Mutations in a minibinder against a PaaI family thioesterase

Target, a bacterial PaaI family thioesterase: MSTKPIRLPSGHPEIFDTMKIEILRMENGESELSMPFLEEYTQHYGMLHGGAIFTLADAACGVAVASVAKEGKKFLTSGMNINYLEPIREGITICRAKVLRQGRIMPVESEVWNSGVCAAKASAIYTLVD

Starting minibinder, 76 residues: SEEALREVFERLGPEEGERFLLEQAREAANRGDFEATLDVLMAAANILHKHGLPPREFLFAASDFRRTGDPEVVLN

Predicted complex (target, then binder):
Amino acid sequence: MSTKPIRLPSGHPEIFDTMKIEILRMENGESELSMPFLEEYTQHYGMLHGGAIFTLADAACGVAVASVAKEGKKFLTSGMNINYLEPIREGITICRAKVLRQGRIMPVESEVWNSGVCAAKASAIYTLVD
Amino acid sequence: SEEALREVFERLGPEEGERFLLEQAREAANRGDFEATLDVLMAAANILHKHGLPPREFLFAASDFRRTGDPEVVLN
């Protein structure tokens, strides 16, 4: 069985290739993304760097917004907060994001999961840009 | 467990090992064990990735199963 890659209508961000991020689902204000464990993004103690986790969470939130943004409308994050809950030391990381309310301002939240635990939670605000 | 699955996978080699991983996920799905099905699908993705093989079909199946609870996404 072969499943086609999911791509953003506006084009595939280069950071997705760099981090090997893949979109698993993108619909109805929801997204699910994967990121493999890449040793080049670890700290000295073998934990995935918080910046890599942040990048995945930001990507997931943006994809969730893209799933409900009307054609021609652009949204940019005006802020994001993340709380790191558990270290990530191996395995594929999943981030799931959900737009909480649609409008000119879209609050979005996401959860980062690895090895059966929630490793981080993030919230973001996306604002319509003309 | 992922360790147990990995040991069998390594004995069988990539082609037979991937088939084995899929069978394990299907068995869990067929018995209605939601958490075990997701655990096996994610374990399989991790095992394939560590062996330089593409995990994406298992990742898509896990995403679909998490959303739907429908064993058919694993069986097909």

The site was a stretch of target strands and loops with a hydrophobic centre (L24, I92, I94), bordered by charged residues (E22, R25, E27, E32, R96), P36 and the N-terminal segment around T3. The binder met it with helices 3 and 4. All structures and changes in binding were computed predictions, not laboratory measurements. Each mutant was built on, and compared with, the best design so far, called the incumbent.

Mutant 1. H49Y replaced a helix 3 histidine that rested against target P36. The variant was predicted to bind more tightly than the starting design and became the incumbent. Tyrosine kept the same partner. Its larger ring may have covered the proline better, but no new contact explained the gain.

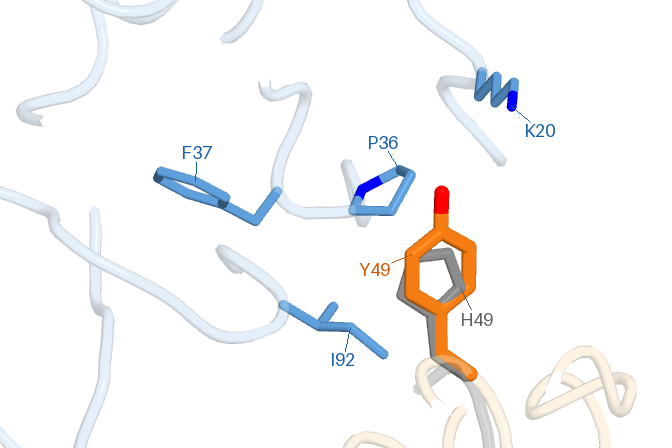
H49Y near target K20, P36 and I92, with the old side chain gray, the new one orange and target residues blue. These views use one predicted model apiece and draw its polar contacts as dashes; only those that persist from model to model count as bonds in the text.

Mutant 2. L59F enlarged a helix 4 leucine that lay against target L24 and I92. Introduced into this binder, it was a large setback for predicted binding. The binder could no longer be placed reliably on the target, so no new contacts could be read. A rigid ring was probably too bulky for the space leucine had filled.

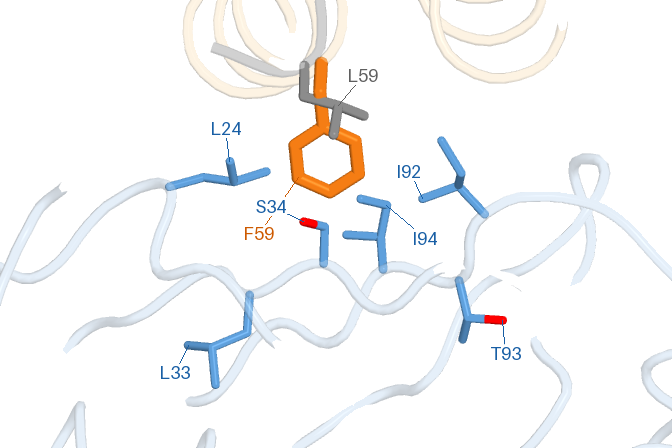
L59F laid onto the earlier design's pose, with target L24, S34, I92 and I94.

Mutant 3. R66K changed a helix 4 arginine that formed a salt bridge with target E32 and lay against target R96. Taken on its own, it appeared to disfavor binding in the model. Lysine stayed beside target R96 but lost the bridge, which probably left the repulsion between like charges uncompensated.

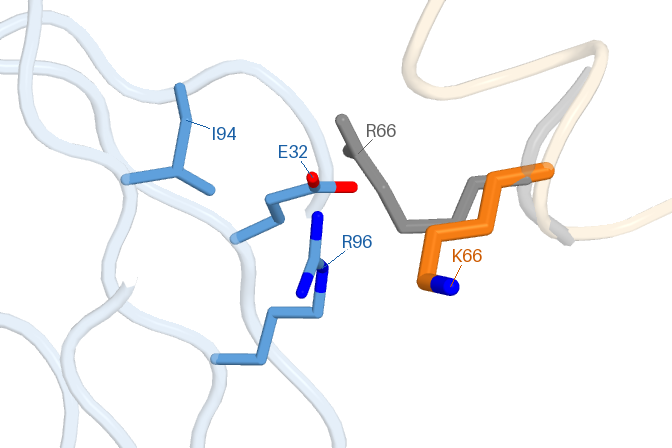
R66K with target E32, I94 and R96.

Mutant 4. F60L+A61M altered neighbours on helix 4: F60 touched target T3, I6 and L24, while A61 had no consistent partner. The modelled complex bound more tightly than the incumbent's, and both mutations were carried forward with H49Y. L60 kept target T3 and L24, and M61 made no lasting contact. Binder E57 left target S2, while binder R56 gained hydrogen bonds to the backbone of target K4 and I23. A smaller residue at 60 may have let the target's N-terminus settle around R56, though neither mutation was tested alone.

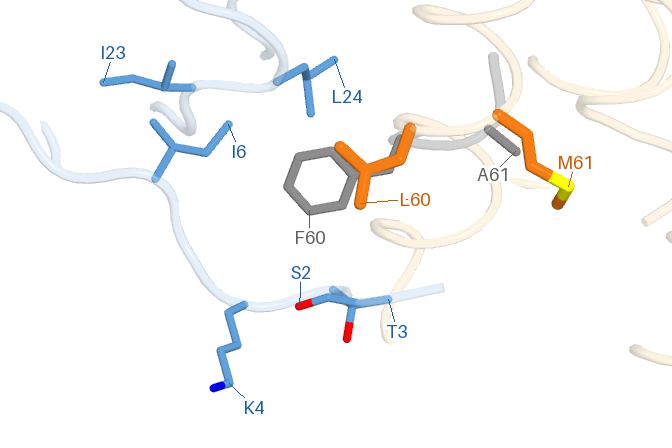
F60L+A61M with target T3, K4, I6, I23 and L24.

Mutant 5. S63Q+R67E changed a serine that touched target L24 and hydrogen-bonded to target E32, and an arginine that lay along target R25 and paired with target E27. The pair was a large setback for computed binding. Q63 leaned on target R25 and E32, and binder L60 lost target T3. E67 formed a salt bridge with target R25 but sat near the target acids E30 and E32. That repulsion, crowding by glutamine, or both may have outweighed the new bridge.

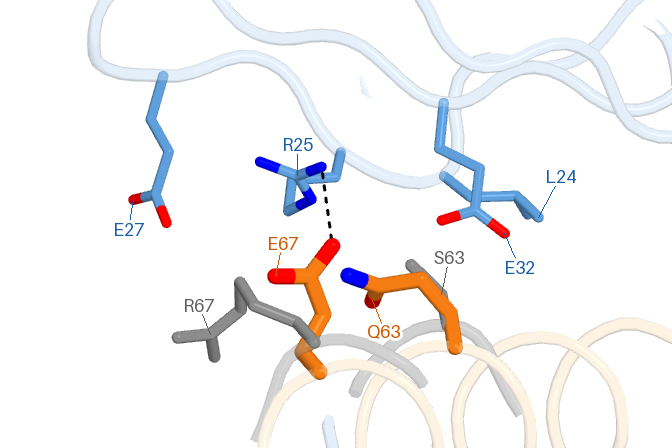
S63Q+R67E with target L24, R25, E27 and E32.

Mutant 6. Y49W+R56Q replaced the tyrosine on target P36 and the helix 4 arginine that paired with target E22 and hydrogen-bonded to the backbone of target T3, K4 and I23. Together they were predicted to disfavor binding. W49 spread over target K20, P36 and L38, whereas Q56 only grazed target T3 and E22. Loss of the arginine's polar network seemed the likelier cause, although this mutant could not separate the two.

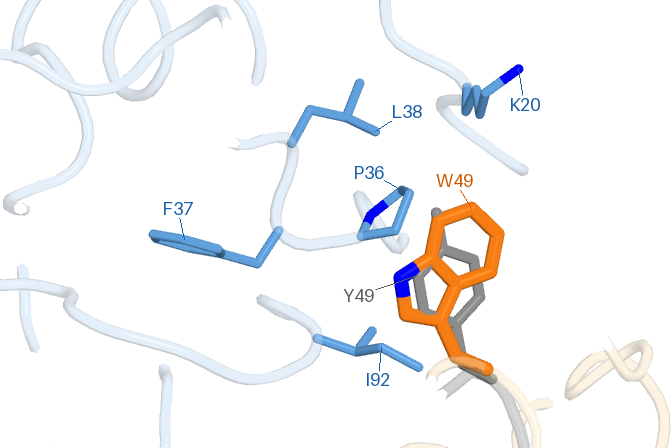
Y49W with target K20, P36 and L38.

Mutant 7. R66Q+R67K removed the arginines that bridged to target E32 and E27, respectively. The variant was predicted to bind far less tightly than the incumbent. Q66 hydrogen-bonded to target R96 and touched target W113, while K67 took over target E32. Further along the helix, binder R56 traded its bonds to target T3, K4 and E22 for contacts with target L24. The cost may therefore have come partly from disturbing distant interactions.

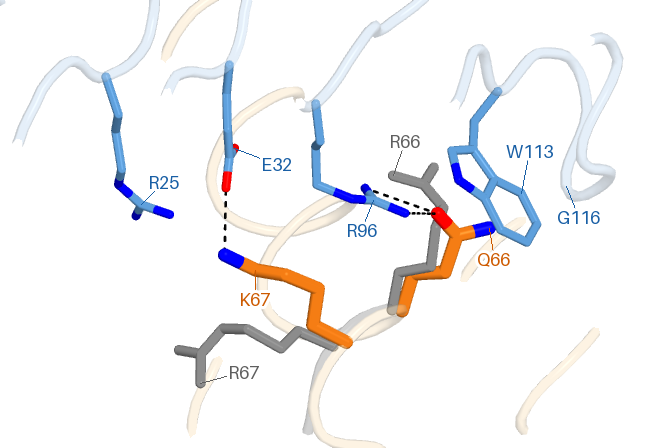
R66Q+R67K, with the old binder laid onto the new pose, near target R25, E32, R96 and W113.

Mutant 8. M42A+R56Y shortened the helix 3 methionine on target I94 and replaced the arginine holding target E22 and the nearby backbone. In this binder, the combination was a major setback for modelled binding. The binder shifted, with A42 against target S115 and Y56 across target T3, P5, E22 and L24, and binder R66 lost its bridge to target E32. The new packing apparently could not replace what was lost, but each mutation's share was unresolved.

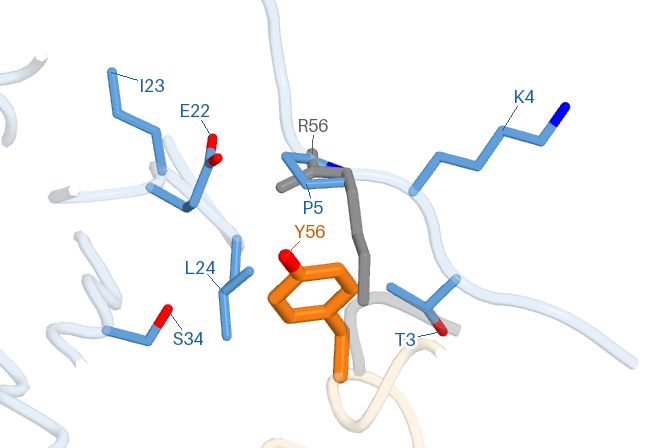
R56Y with target T3, P5, E22 and L24.

Mutant 9. Y49E put an acid in place of the ring on target P36. Alone, it appeared binding-neutral in the prediction, and the incumbent kept Y49. Glutamate touched target P36 and I92, probably through its methylene groups, which suggested that this position did not require an aromatic ring.

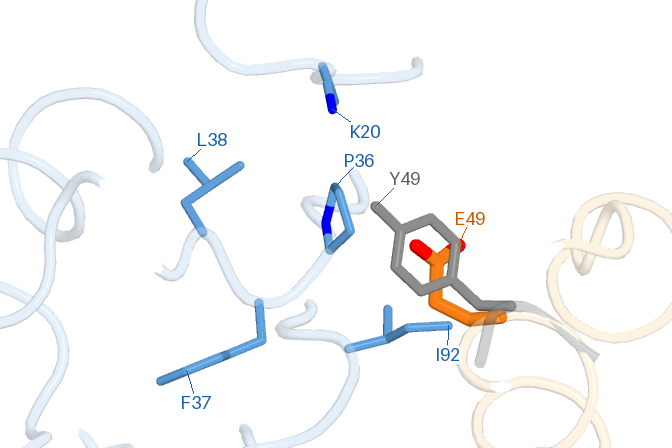
Y49E with target K20, P36 and I92.

Mutant 10. M42V+Y49F changed the helix 3 residues that met target I94 and P36. The computed complex was much weaker than the incumbent's. F49 still lay on target P36, but V42 had no stable partner, and binder S63 lost target L24. Valine was plausibly too short to reach target I94, although an effect of removing the tyrosine hydroxyl could not be excluded.

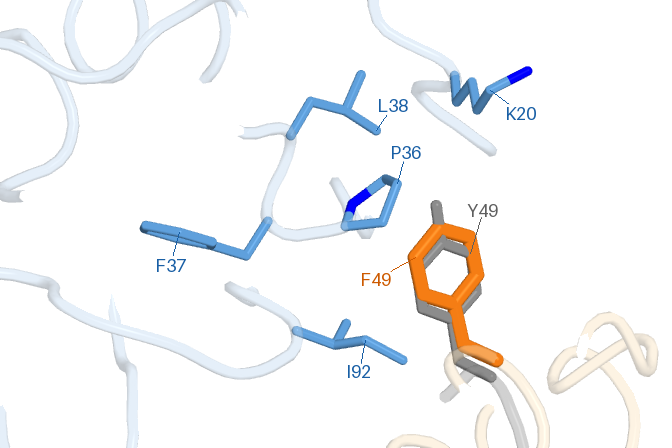
Y49F with target K20, P36 and L38.

Mutant 11. R56S+R67E replaced the arginines paired with target E22 and E27. Introduced together, they were a severe setback for predicted binding. S56 only brushed target T3 and L24, while E67 formed a salt bridge with target R96. As in mutant 5, an acid at 67 found a basic partner, but this apparently did not make up for the interactions given up.

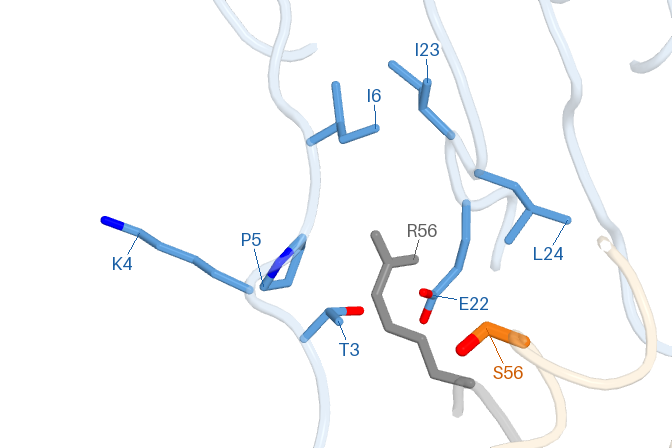
R56S with target T3, K4, E22 and L24.

Mutant 12. R56H changed only the arginine that held target E22 and the backbone of target T3, K4 and I23. Taken on its own, it strongly disfavored binding in the model. Histidine made just a glancing contact with target E22. Being shorter and mostly uncharged, it probably could neither form the bridge nor span the backbone sites.

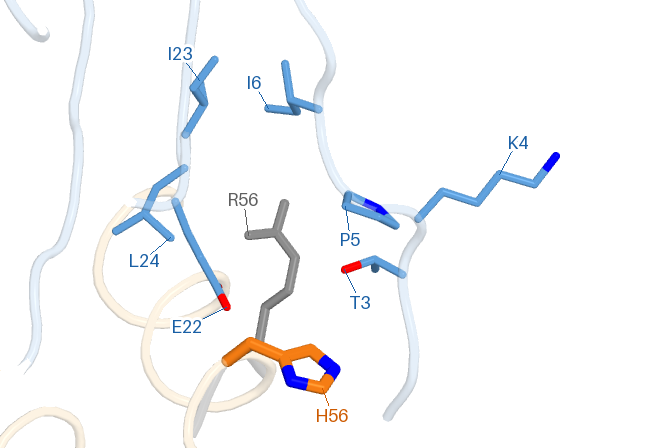
R56H with target T3, K4, E22 and I23.

Mutant 13. R56A cut the same arginine, the partner of target E22, back to a methyl group. The variant was predicted to bind much less tightly than the incumbent. A56 touched target P5, and binder L60 picked up target K4. These contacts seemed a poor exchange for a salt bridge and backbone hydrogen bonds.

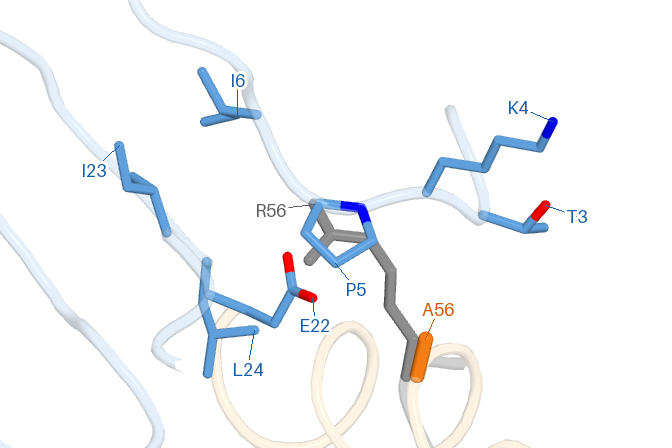
R56A with target K4, P5 and E22.

Mutant 14. R56I placed a branched hydrophobic side chain where arginine had bonded to target E22 and the surrounding backbone. It was a large setback for computed binding. Isoleucine rested against target E22 with no means of pairing with its charge, suggesting that nonpolar bulk was no substitute for hydrogen-bond donors.

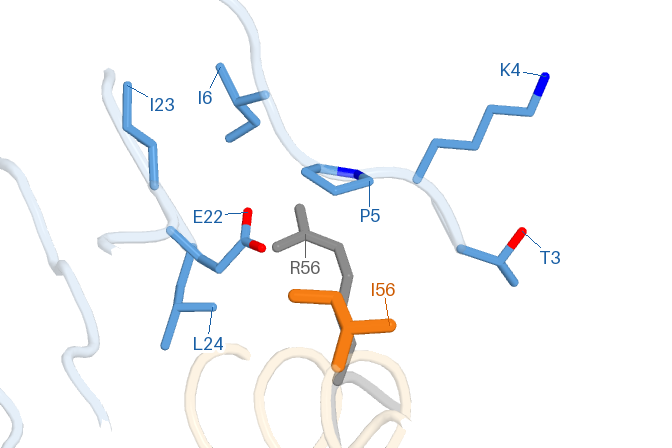
R56I with target T3, E22 and I23.

Mutant 15. Y49R+P55K replaced the tyrosine on target P36 and a helix 4 proline on target I92. Jointly they appeared to disfavor binding in the prediction. R49 touched target P36 and I92, and K55 kept target I92 while bridging to target E22. However, binder N46 lost its hydrogen bond to the target I92 backbone, and binder R67 lost target E27. Those losses may have outweighed the added bridge, and could not be assigned to either mutation.

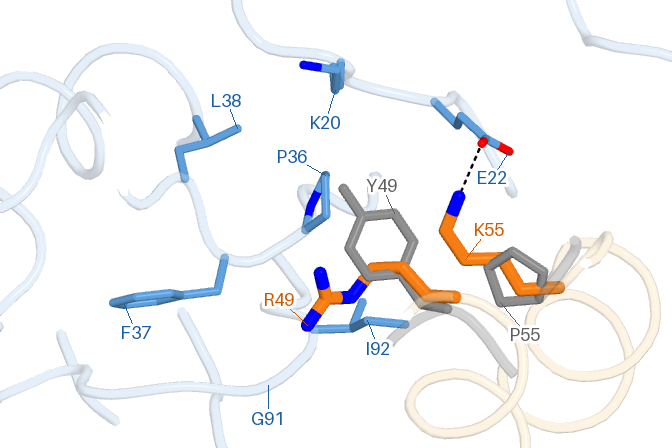
Y49R+P55K with target E22, P36 and I92.

Mutant 16. M42W enlarged the methionine that lay on target I94. The modelled complex bound less tightly than the incumbent's. Tryptophan kept target I94 and also reached target W113 through G116, but the binder shifted, and its R56 lost the bonds to target T3, K4 and E22. Making room for the indole probably pulled the arginine out of place.

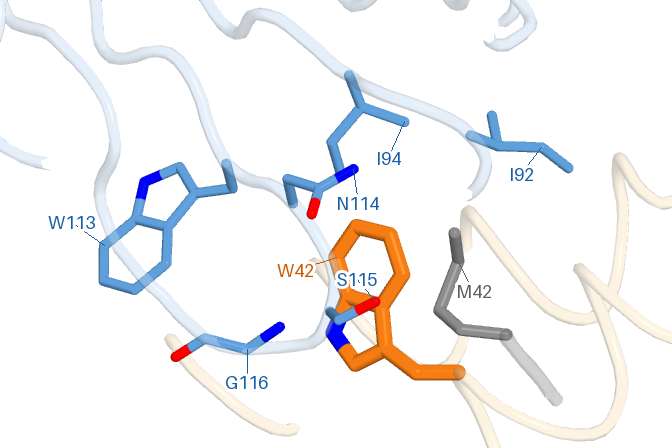
M42W with target I94, W113, N114, S115 and G116.

Mutant 17. L59I swapped the leucine on target L24 and I92 for its isomer. In this binder, it was a setback for predicted binding. Isoleucine kept both partners and added target S34, and helix 3 gained contacts with target G91 and I92. Yet binder S63 lost target L24 and binder R67 lost target E27. Branching nearer the backbone may have nudged helix 4, so that, as with L59F, shape seemed to matter beyond hydrophobicity.

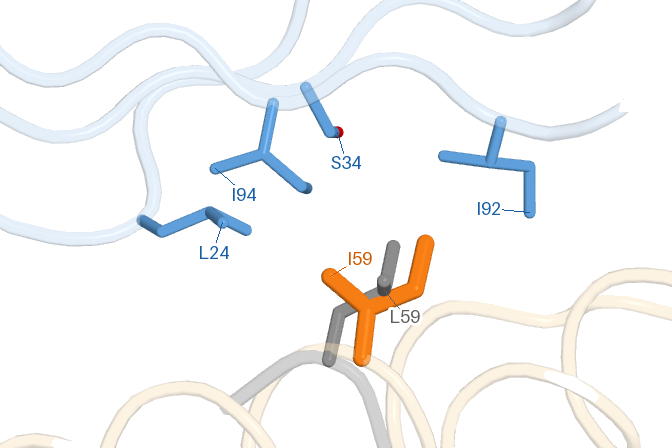
L59I with target L24, S34 and I92.

Mutant 18. Y49W enlarged the ring on target P36, this time with binder R56 intact. Taken on its own, it was predicted to be binding-neutral and was not kept. Tryptophan again covered target K20, P36 and L38, without evident benefit. This pointed to R56Q as the source of the loss in mutant 6.

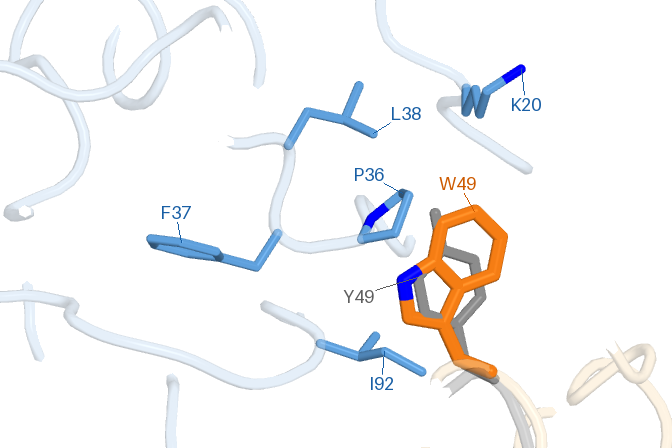
Y49W with target K20, P36, F37 and L38.

Mutant 19. S63G+D64S removed the serine contacting target L24 and E32, and an aspartate that only skimmed target M1. The variant was predicted to bind about as tightly as the incumbent, which was retained. G63 scarcely reached target E32, S64 had no regular partner, and binder R67 switched its salt bridge from target E27 to E32. The serine's contacts were either dispensable or offset by the other changes.

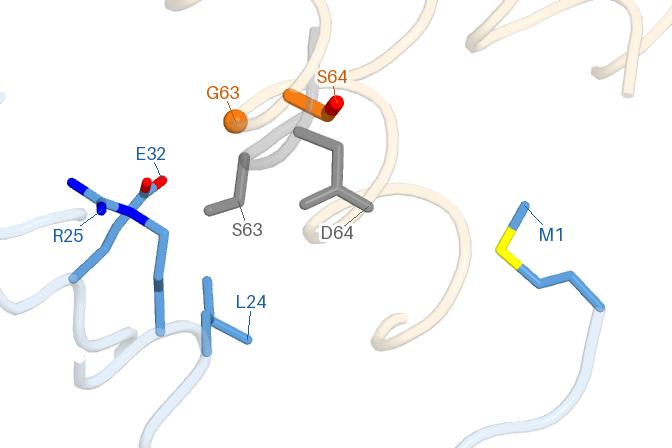
S63G+D64S with target M1, L24, R25 and E32.

The best design was mutant 4, carrying H49Y+F60L+A61M. It was predicted to bind far better than the starting design, with a confidently modelled interface.

Final sequence: SEEALREVFERLGPEEGERFLLEQAREAANRGDFEATLDVLMAAANILYKHGLPPREFLLMASDFRRTGDPEVVLN

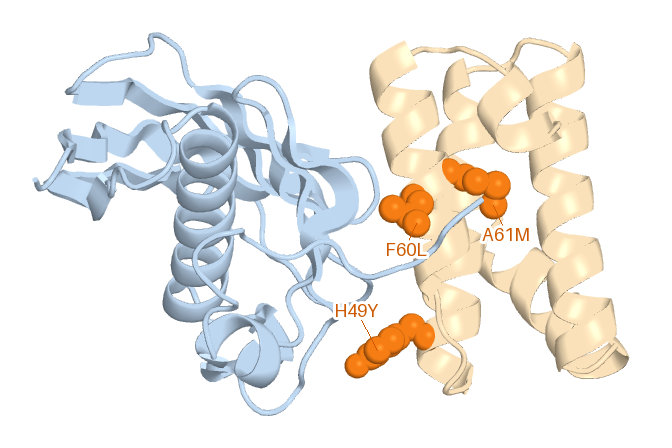
The final complex, with the target pale blue, the binder pale orange and side chains that differ from the start as orange spheres.

For this target, the predictions favored a closely fitted hydrophobic centre flanked by arginines. The clearest preference was for binder R56, whose long side chain paired with target E22 while donating hydrogen bonds to the backbone of target T3, K4 and I23. Every mutant that replaced it fared worse. Arginine also outperformed lysine at binder position 66, opposite target E32. Binder R67 bridged to target E27, but was never changed alone, so its importance was less certain.

In the centre, the predictions favored leucine at binder position 59 against target L24 and I92, and a long, flexible methionine at 42 against target I94, with binder N46 and P55 also meeting target I92. Leucine at 60 and methionine at 61 were favored as a pair. Binder position 49 was more permissive: tyrosine improved on histidine, and glutamate and tryptophan did about as well as tyrosine. Positions 63 and 64 tolerated smaller residues together.

The predictions argued against large rings at binder positions 42 and 59 and isoleucine at 59, and against the combinations that shortened 42 or put an acid at 67. Extra packing or a new salt bridge did not improve predicted binding when it came at the expense of the R56 network.